# Shaping a nanobody against a FeoA-like domain

The starting design is a 125-residue nanobody that sits, mainly through its CDR2 and CDR3 loops, on a ferrous iron transporter FeoA-like domain-containing protein from Verrucomicrobiota. All structures and binding outcomes here are computational estimates, and none has been measured.

Target sequence: MSKDSTTTASMTLADVAPMKKARIRALQDDFAPYERQRLIDLGAVPGTEVQVRGAAAFGGLRAYGLRGAIIGLRQQQAQRILVEEVA

Starting nanobody: QVQLVESGGGVVQTGDSLMLSCTVSGHTFSINFMGWFRQTPRKQREFVAAILRSDGFTIYGNSVKGRFTVSRDNAKNMVYLRMNSLKPEDTAVYFCAVDTDELTVSSRPDSYDYWGQGTQVTVSS

Predicted complex (target, then binder):
């Protein structure tokens, strides 16, 4: 009997609803090296809790709370950050 | 390489509005985002607001959201902070800051490369 998993295969930060939290699982490999390093420097690493902080902004940016700070991320960036739901 | 000068600080009453200005000069082509912080003598710098130079995306600290508006004029190399509904708790030295290296706007003080000297805002009861 094959196992049929209904677990969401991979949730991204872009999938997290406003005011909800998630925990970063991984950054996908397709970030440019500079961009990946800047995200790591901001604390966007596995284990970090992130909260969607704002309504949509012009240009597809959303505000995210991360380690007591707020950063803006574009949808393309958020789509490449794998997360898991918190509680 | 980049110099910042704040202006517009002063003494106002609770409920008043005030606008701060920051003139940015030097190698302004490399500026990515511009922000405002504030500090009282006994506390770490508190993030107030920031704006992305390219498309005007903004972020605000929780204590000022809905009351303060950050804006910029790229042609004049100016960043502004309009402060409405001022409270005594808003009393602080306000600093303008800019970053030249980040791809996105951030509330972290260590994301900012250049800082102004600050302007005092005092809100009386």
């Amino acid at each position: 009997m094959s196992k049929d998993s209904t677990t969401t295969a991979s949730m991204t930060l872009a999938d997290v609803a406003p005011m909800k939290k998630a925990r970063i699982r991984a950054l996908q490999d397709d970030f440019a090296p500079y961009e990946r390093q800047r995200l790591i420097d901001l604390g966007a690493v596995p284990g970090t809790e992130v909260q969607v902080r704002g309504a949509a902004a012009f240009g597809g940016l959303r505000a995210y709370g991360l380690r007591g700070a707020i950063i803006g991320l574009r949808q393309q960036q958020a789509q490449r950050i794998l997360v898991e739901e918190v509680a | 390489q980049v110099q910042l000068v704040e202006s517009g600080g002063g003494v106002v009453q609770t409920g008043d509005s005030l606008m701060l200005s920051c003139t940015v000069s030097g190698h302004t082509f490399s500026i990515n985002f511009m922000g405002w912080f504030r500090q009282t003598p006994r506390k770490q710098r508190e993030f107030v607001a920031a704006i992305l130079r390219s498309d005007g995306f903004t972020i605000y600290g929780n204590s000022v959201k809905g009351r303060f508006t950050v804006s910029r004029d790229n042609a004049k190399n100016m960043v502004y902070l309009r402060m409405n509904s001022l409270k005594p708790e808003d009393t602080a030295v306000y600093f303008c800051a800019v970053d030249t290296d980040e791809l996105t706007v951030s509330s972290r003080p260590d994301s900012y490369d250049y800082w102004g000297q600050g302007t005092q805002v005092t809100v009386s009861s």

Numbering is sequential along each chain, not an antibody scheme. In CDR3, Val105 and Ser107 form backbone hydrogen bonds with the target strand at Gly72 and Ile70. In CDR2, Phe57 rests against target Ala57, Leu61, Arg62 and Ala63. Every substitution below is made in the incumbent, the best nanobody so far.

## 1. Positions 52, 59, 105 and 107

This mutant changes leucine 52 to tryptophan, isoleucine 59 to valine, valine 105 to leucine and serine 107 to alanine. The original residues contact target Leu61, Ile70 and Gly72. Is it true that it binds more poorly?

Yes, predicted binding is weaker. No reliable pose emerges, so the cause is unclear.

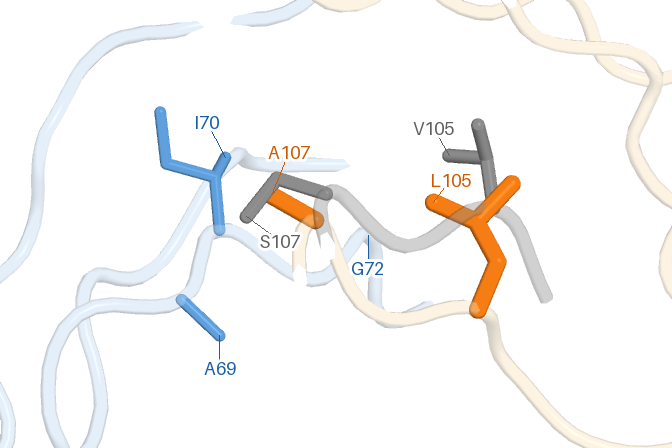
Valine 105 to leucine and serine 107 to alanine (old side chains gray, new orange), near target Ala69, Ile70 and Gly72 (blue). The close-ups each come from a single predicted structure, whose polar contacts are dashed; the text counts only contacts that most of the models share.

## 2. Positions 57 and 108

Binder Phe57 lies against target Leu61 and its neighbors, and binder Arg108 against target Ala69. Does changing phenylalanine 57 to arginine and arginine 108 to tryptophan make a stronger binder?

No, it is modelled as weaker and cannot be placed confidently. Putting charge on a largely nonpolar patch may contribute.

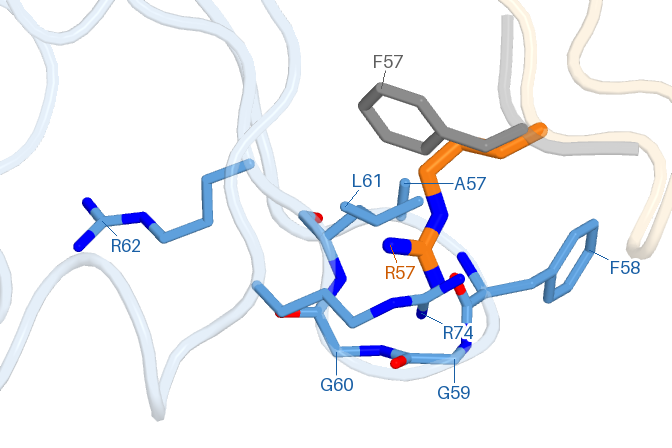
Phenylalanine 57 to arginine, overlaid on the earlier pose, near target Ala57, Leu61 and Arg62.

## 3. Positions 52, 102, 103 and 106

Would you expect leucine 52 to phenylalanine, glutamate 102 to glycine, leucine 103 to phenylalanine and serine 106 to asparagine to help? The leucines meet target Leu61 and Glu35, while the others only graze the surface.

No, they should hinder engagement. Without a dependable pose, no single substitution can be blamed.

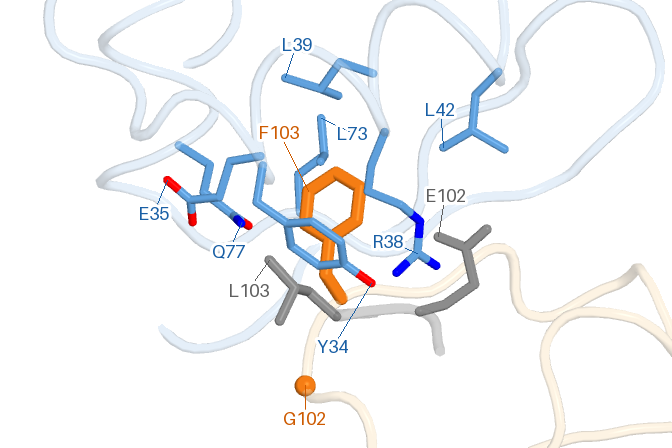
Leucine 103 to phenylalanine and glutamate 102 to glycine, near target Tyr34, Glu35 and Arg38.

## 4. Positions 103 and 105

Binder Leu103 leans on target Glu35, and binder Val105 pairs with target Gly72. What affinity change is expected from leucine 103 to serine with valine 105 to isoleucine?

A predicted increase, making this the incumbent. Ile105 keeps the backbone bond and adds packing against target Gly72, while Ser103 brushes target Arg38. Binder Thr104 trades its bond to target Gly72 for contact with Leu42. Snugger packing may help, as may removing leucine from a charged neighborhood.

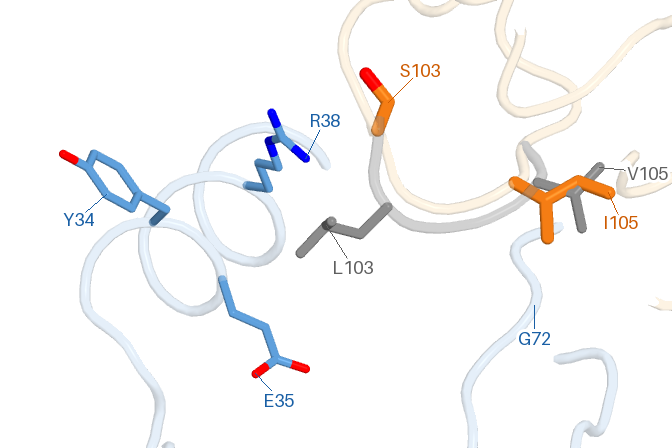
Valine 105 to isoleucine and leucine 103 to serine, near target Glu35, Arg38 and Gly72.

## 5. Positions 102 and 107

Binder Glu102 has no lasting contact, whereas Ser107 hydrogen-bonds to target Ile70. After glutamate 102 to glutamine and serine 107 to methionine, does the nanobody hold on as well?

No, its predicted hold is far weaker, with no settled pose. Methionine may crowd the paired strands.

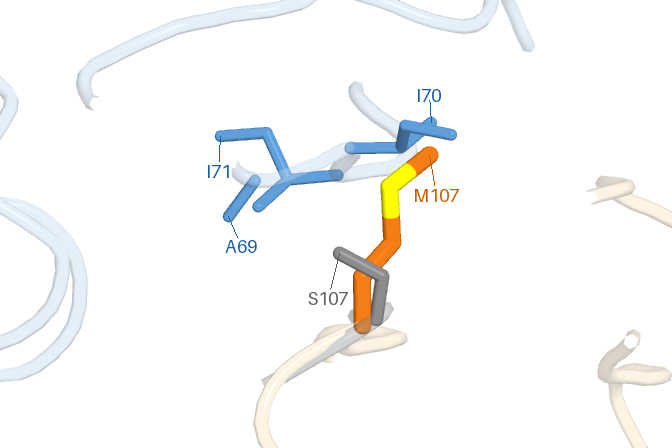
Serine 107 to methionine, overlaid on the earlier pose, near target Ala69, Ile70 and Ile71.

## 6. Positions 59, 107, 108 and 111

Next come isoleucine 59 to phenylalanine, serine 107 to aspartate, arginine 108 to lysine and serine 111 to glutamine, at sites touching target Leu42, Ala69 and Ile70. Would a colleague be justified in expecting poorer binding?

Yes, computed binding is much poorer. The pose is uncertain, though losing the Ser107 hydroxyl is a plausible contributor.

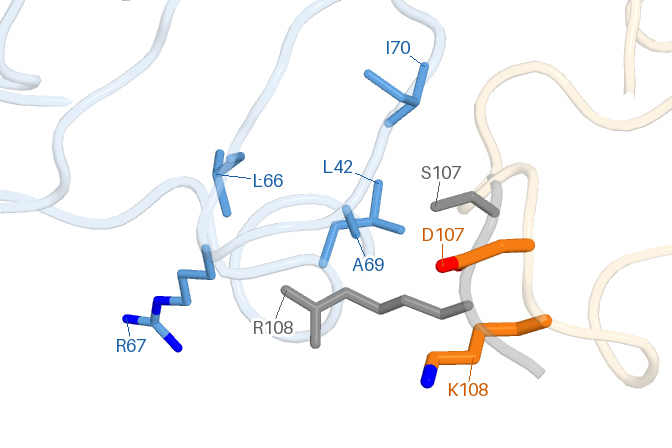
Arginine 108 to lysine and serine 107 to aspartate, near target Leu42, Ala69 and Ile70.

## 7. Position 111

Binder Ser111 only skims target Leu42. Is the serine 111 to aspartate mutant a stronger binder?

Yes, it is predicted to be stronger and becomes the incumbent. Asp111 forms a salt bridge with target Arg38, which probably outweighs any repulsion from binder Arg108, now near that same arginine.

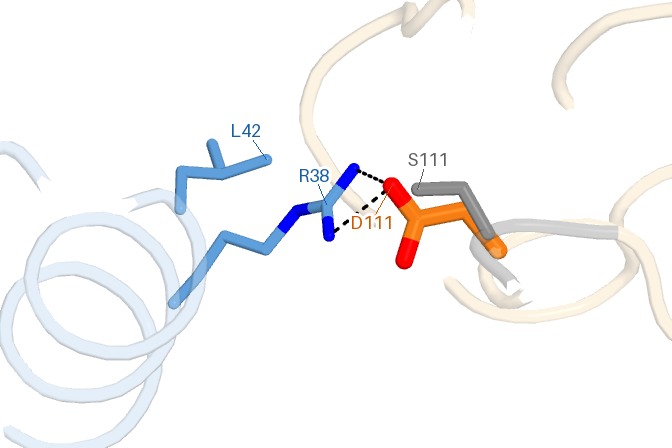
Serine 111 to aspartate, near target Arg38 and Leu42.

## 8. Positions 99, 104 and 106

Binder Asp99 makes no stable contact, Thr104 meets target Arg38 and Leu42, and binder Ser106 lightly touches the helix and strand. Should aspartate 99 to serine, threonine 104 to phenylalanine and serine 106 to threonine help?

Yes, they are predicted to help, and all carry forward. Phe104 nestles among target Arg38, Leu39, Leu42, Ile71 and Leu73, and binder Thr106 meets target Ile71. Binder Asp101 gains a hydrogen bond to target Tyr34 and a salt bridge to Arg38. Filling the hydrophobic pocket between helix and strand likely contributes.

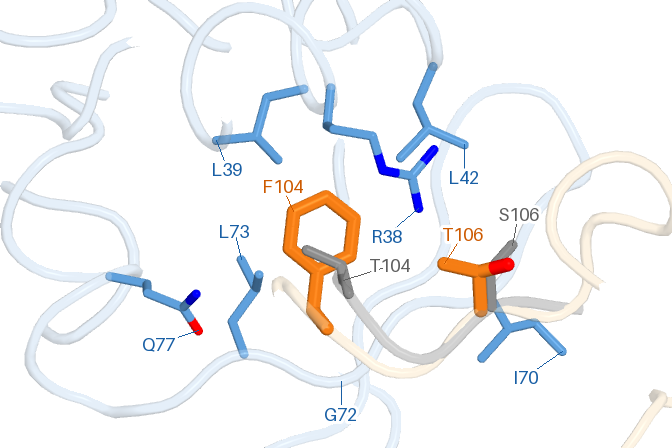
Threonine 104 to phenylalanine and serine 106 to threonine, near target Leu39, Leu42 and Leu73.

## 9. Positions 29, 55, 59 and 102

What happens to affinity with phenylalanine 29 to serine, aspartate 55 to serine, isoleucine 59 to leucine and glutamate 102 to serine? Of these, only Ile59 has a firm contact, with target Ile70.

Computed affinity rises, and this mutant takes over. Leu59 reaches target Ala63 and Ile71 as well as Ile70, while the serines touch little or nothing. Leucine's shape may fit better, though its effect is not isolated.

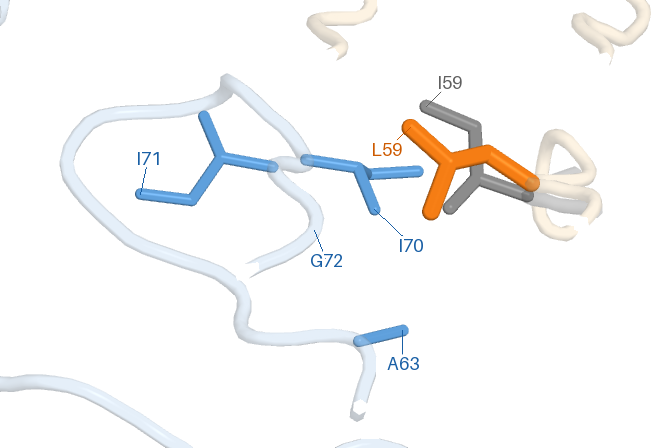
Isoleucine 59 to leucine, near target Ala63, Ile70 and Ile71.

## 10. Positions 55, 56, 57 and 108

Does the nanobody hold on as well after serine 55 to glycine, glycine 56 to phenylalanine, phenylalanine 57 to leucine and arginine 108 to lysine? The first two sites touch little, Phe57 covers the patch around target Leu61, and Arg108 meets target Leu42.

No, the modelled hold is much weaker. Phe56 reaches target Phe58, but Leu57 retains only target Leu61, suggesting that the ring at 57 is hard to replace.

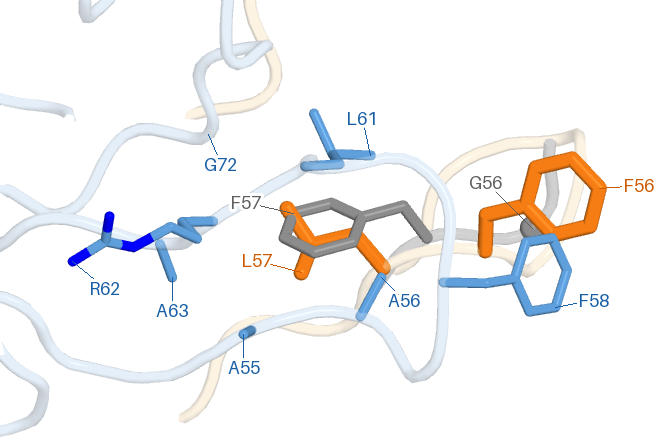
Phenylalanine 57 to leucine and glycine 56 to phenylalanine, near target Phe58, Leu61 and Ala63.

## 11. Positions 59, 101, 104 and 111

This mutant takes leucine 59 to tyrosine, aspartate 101 to proline, phenylalanine 104 to valine and aspartate 111 to glycine. Both aspartates pair with target Arg38, and the others cover nonpolar surface around target Ile71. Is it fair to suspect poorer binding?

Yes, predicted binding falls sharply, with no trustworthy pose. Removing salt bridges and pocket-filling bulk together is probably too costly.

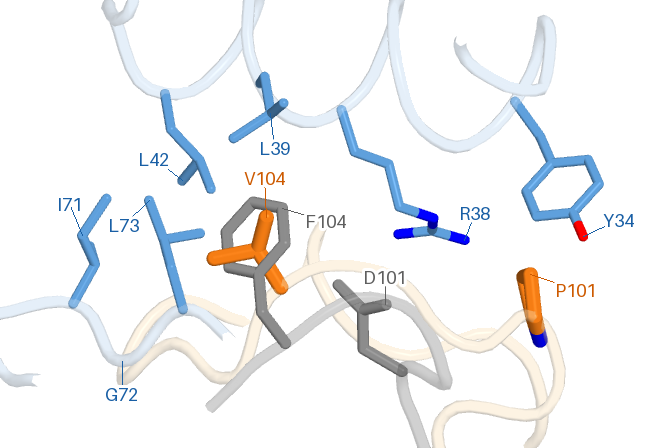
Phenylalanine 104 to valine and aspartate 101 to proline, near target Tyr34, Arg38 and Leu42.

## 12. Position 106

Binder Thr106 rests on target Ile71. Does threonine 106 to arginine give a stronger binder?

No, it is computed to be far weaker. Arg106 contacts target Leu42 and Ile71 but brings positive charge beside target Arg38, whose salt bridge with binder Asp111 disappears. Repulsion is the likely cause.

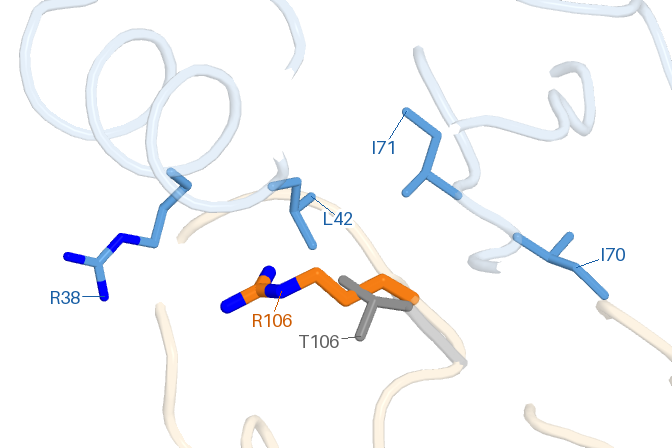
Threonine 106 to arginine, near target Arg38, Leu42 and Ile71.

## 13. Positions 56, 57, 101 and 104

Would you expect help from glycine 56 to proline, phenylalanine 57 to methionine, aspartate 101 to glutamate and phenylalanine 104 to proline? Gly56 has no regular partner, while the others hold the target's Leu61 patch, Arg38 and pocket.

No, predicted engagement suffers greatly. Pro56 meets target Phe58, but binder Met57 and Pro104 cover less surface, and Glu101 loses the bonds to target Tyr34 and Arg38. These losses probably add up.

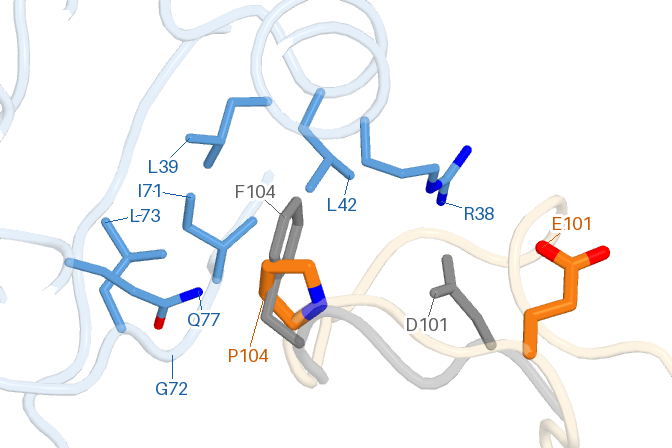
Phenylalanine 104 to proline and aspartate 101 to glutamate, near target Arg38, Leu42 and Leu73.

## 14. Positions 59 and 102

Binder Leu59 spans target Ala63, Ile70 and Ile71, and binder Ser102 grazes target Tyr34. What affinity change follows leucine 59 to isoleucine with serine 102 to aspartate?

None to speak of is predicted, so the incumbent stays. Ile59 keeps only target Ile70, and Asp102 remains peripheral, suggesting that leucine's extra reach is not essential.

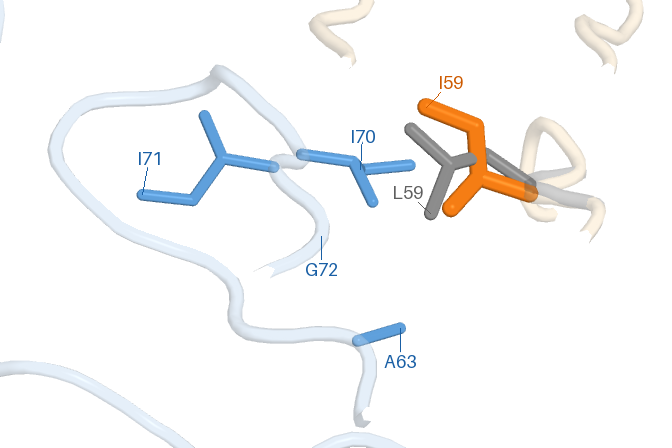
Leucine 59 to isoleucine, near target Ala63, Ile70 and Ile71.

## 15. Positions 55, 102 and 111

Is the hold as good after serine 55 to glutamate, serine 102 to valine and aspartate 111 to glutamine? The serines make only glancing contacts, while Asp111 pairs with target Arg38.

No, the predicted hold weakens. Glu55 gains a salt bridge with target Arg74, while Val102 and Gln111 lie against target Arg38 without balancing its charge. The new bridge apparently cannot replace the old one.

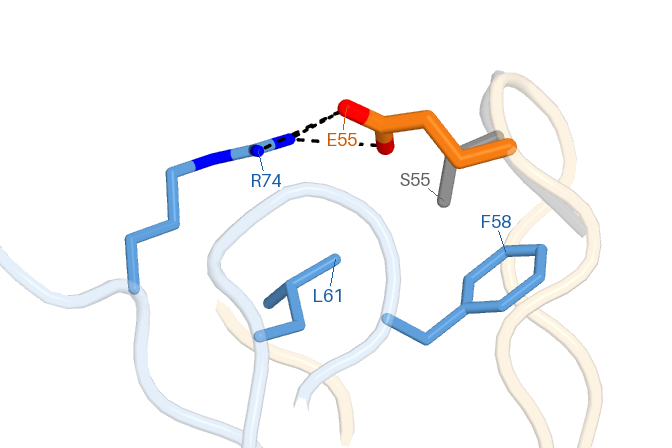
Serine 55 to glutamate, near target Phe58, Leu61 and Arg74.

## 16. Position 107

Binder Ser107 sits against target Ile70 and bonds to its backbone. Would you agree that serine 107 to arginine binds more poorly?

It does, by a wide predicted margin, and no convincing pose remains. This lone substitution suggests that the site needs a small hydrogen-bonding side chain.

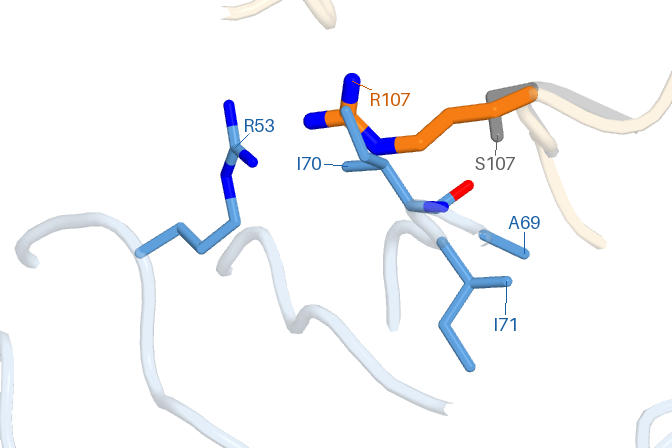
Serine 107 to arginine, overlaid on the earlier pose, near target Arg53, Ala69 and Ile70.

## 17. Position 104

Binder Phe104 fills the pocket between target Leu39 and Ile71. Is the phenylalanine 104 to isoleucine mutant stronger?

No, modelled binding is about the same, and the incumbent stays. Ile104 still touches target Leu39, Leu42 and Leu73, so reaching these leucines may matter more than having a ring.

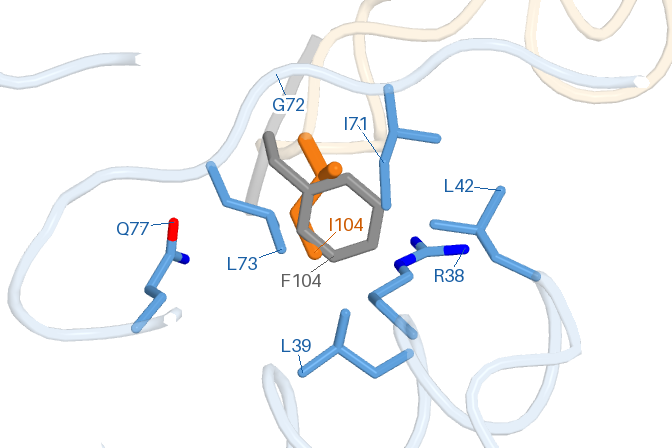
Phenylalanine 104 to isoleucine, near target Leu39, Leu42 and Leu73.

## 18. Positions 54, 101, 104 and 107

Should serine 54 to asparagine, aspartate 101 to threonine, phenylalanine 104 to methionine and serine 107 to aspartate aid engagement? Ser54 has no persistent contact, while the others engage the target's Arg38, pocket and Ile70.

No, they are predicted to hinder it severely. Thr101 loses the salt bridge, and Met104 shifts toward target Glu35 and Leu39. Binder Asp107 keeps its strand bonds, so the damage may lie partly along the helix.

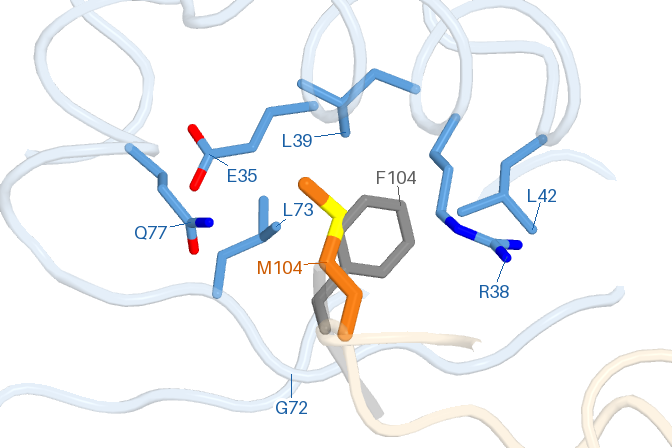
Phenylalanine 104 to methionine, near target Glu35, Leu39 and Leu42.

## What this target wants

The best design carries the substitutions of mutants 4, 7, 8 and 9, and is predicted to bind far better than the start.

Final nanobody: QVQLVESGGGVVQTGDSLMLSCTVSGHTSSINFMGWFRQTPRKQREFVAAILRSSGFTLYGNSVKGRFTVSRDNAKNMVYLRMNSLKPEDTAVYFCAVSTDSSFITSRPDDYDYWGQGTQVTVSS

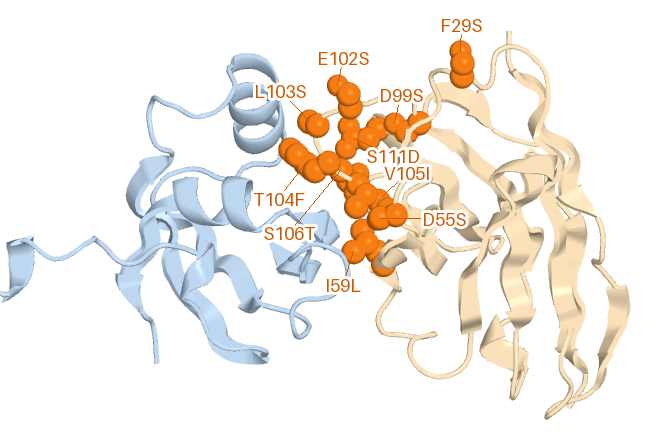
The final complex, with the target pale blue, the binder pale orange and side chains that differ from the start as orange spheres.

The predictions favor a CDR3 whose Ile105 and small, polar Ser107 pair with the target backbone at Gly72 and Ile70. Around this pairing, they favor hydrophobic binder side chains: phenylalanine or isoleucine at 104 for the leucine-lined pocket, phenylalanine at 57, and leucine or isoleucine at 59. Target Arg38 is best served by aspartates at binder positions 101 and 111.

They disfavor positive charge at binder position 106 and bulk at 107. Mutants that give up Phe57, Asp101 or Asp111 also fare worse in the models, although those substitutions always come with others.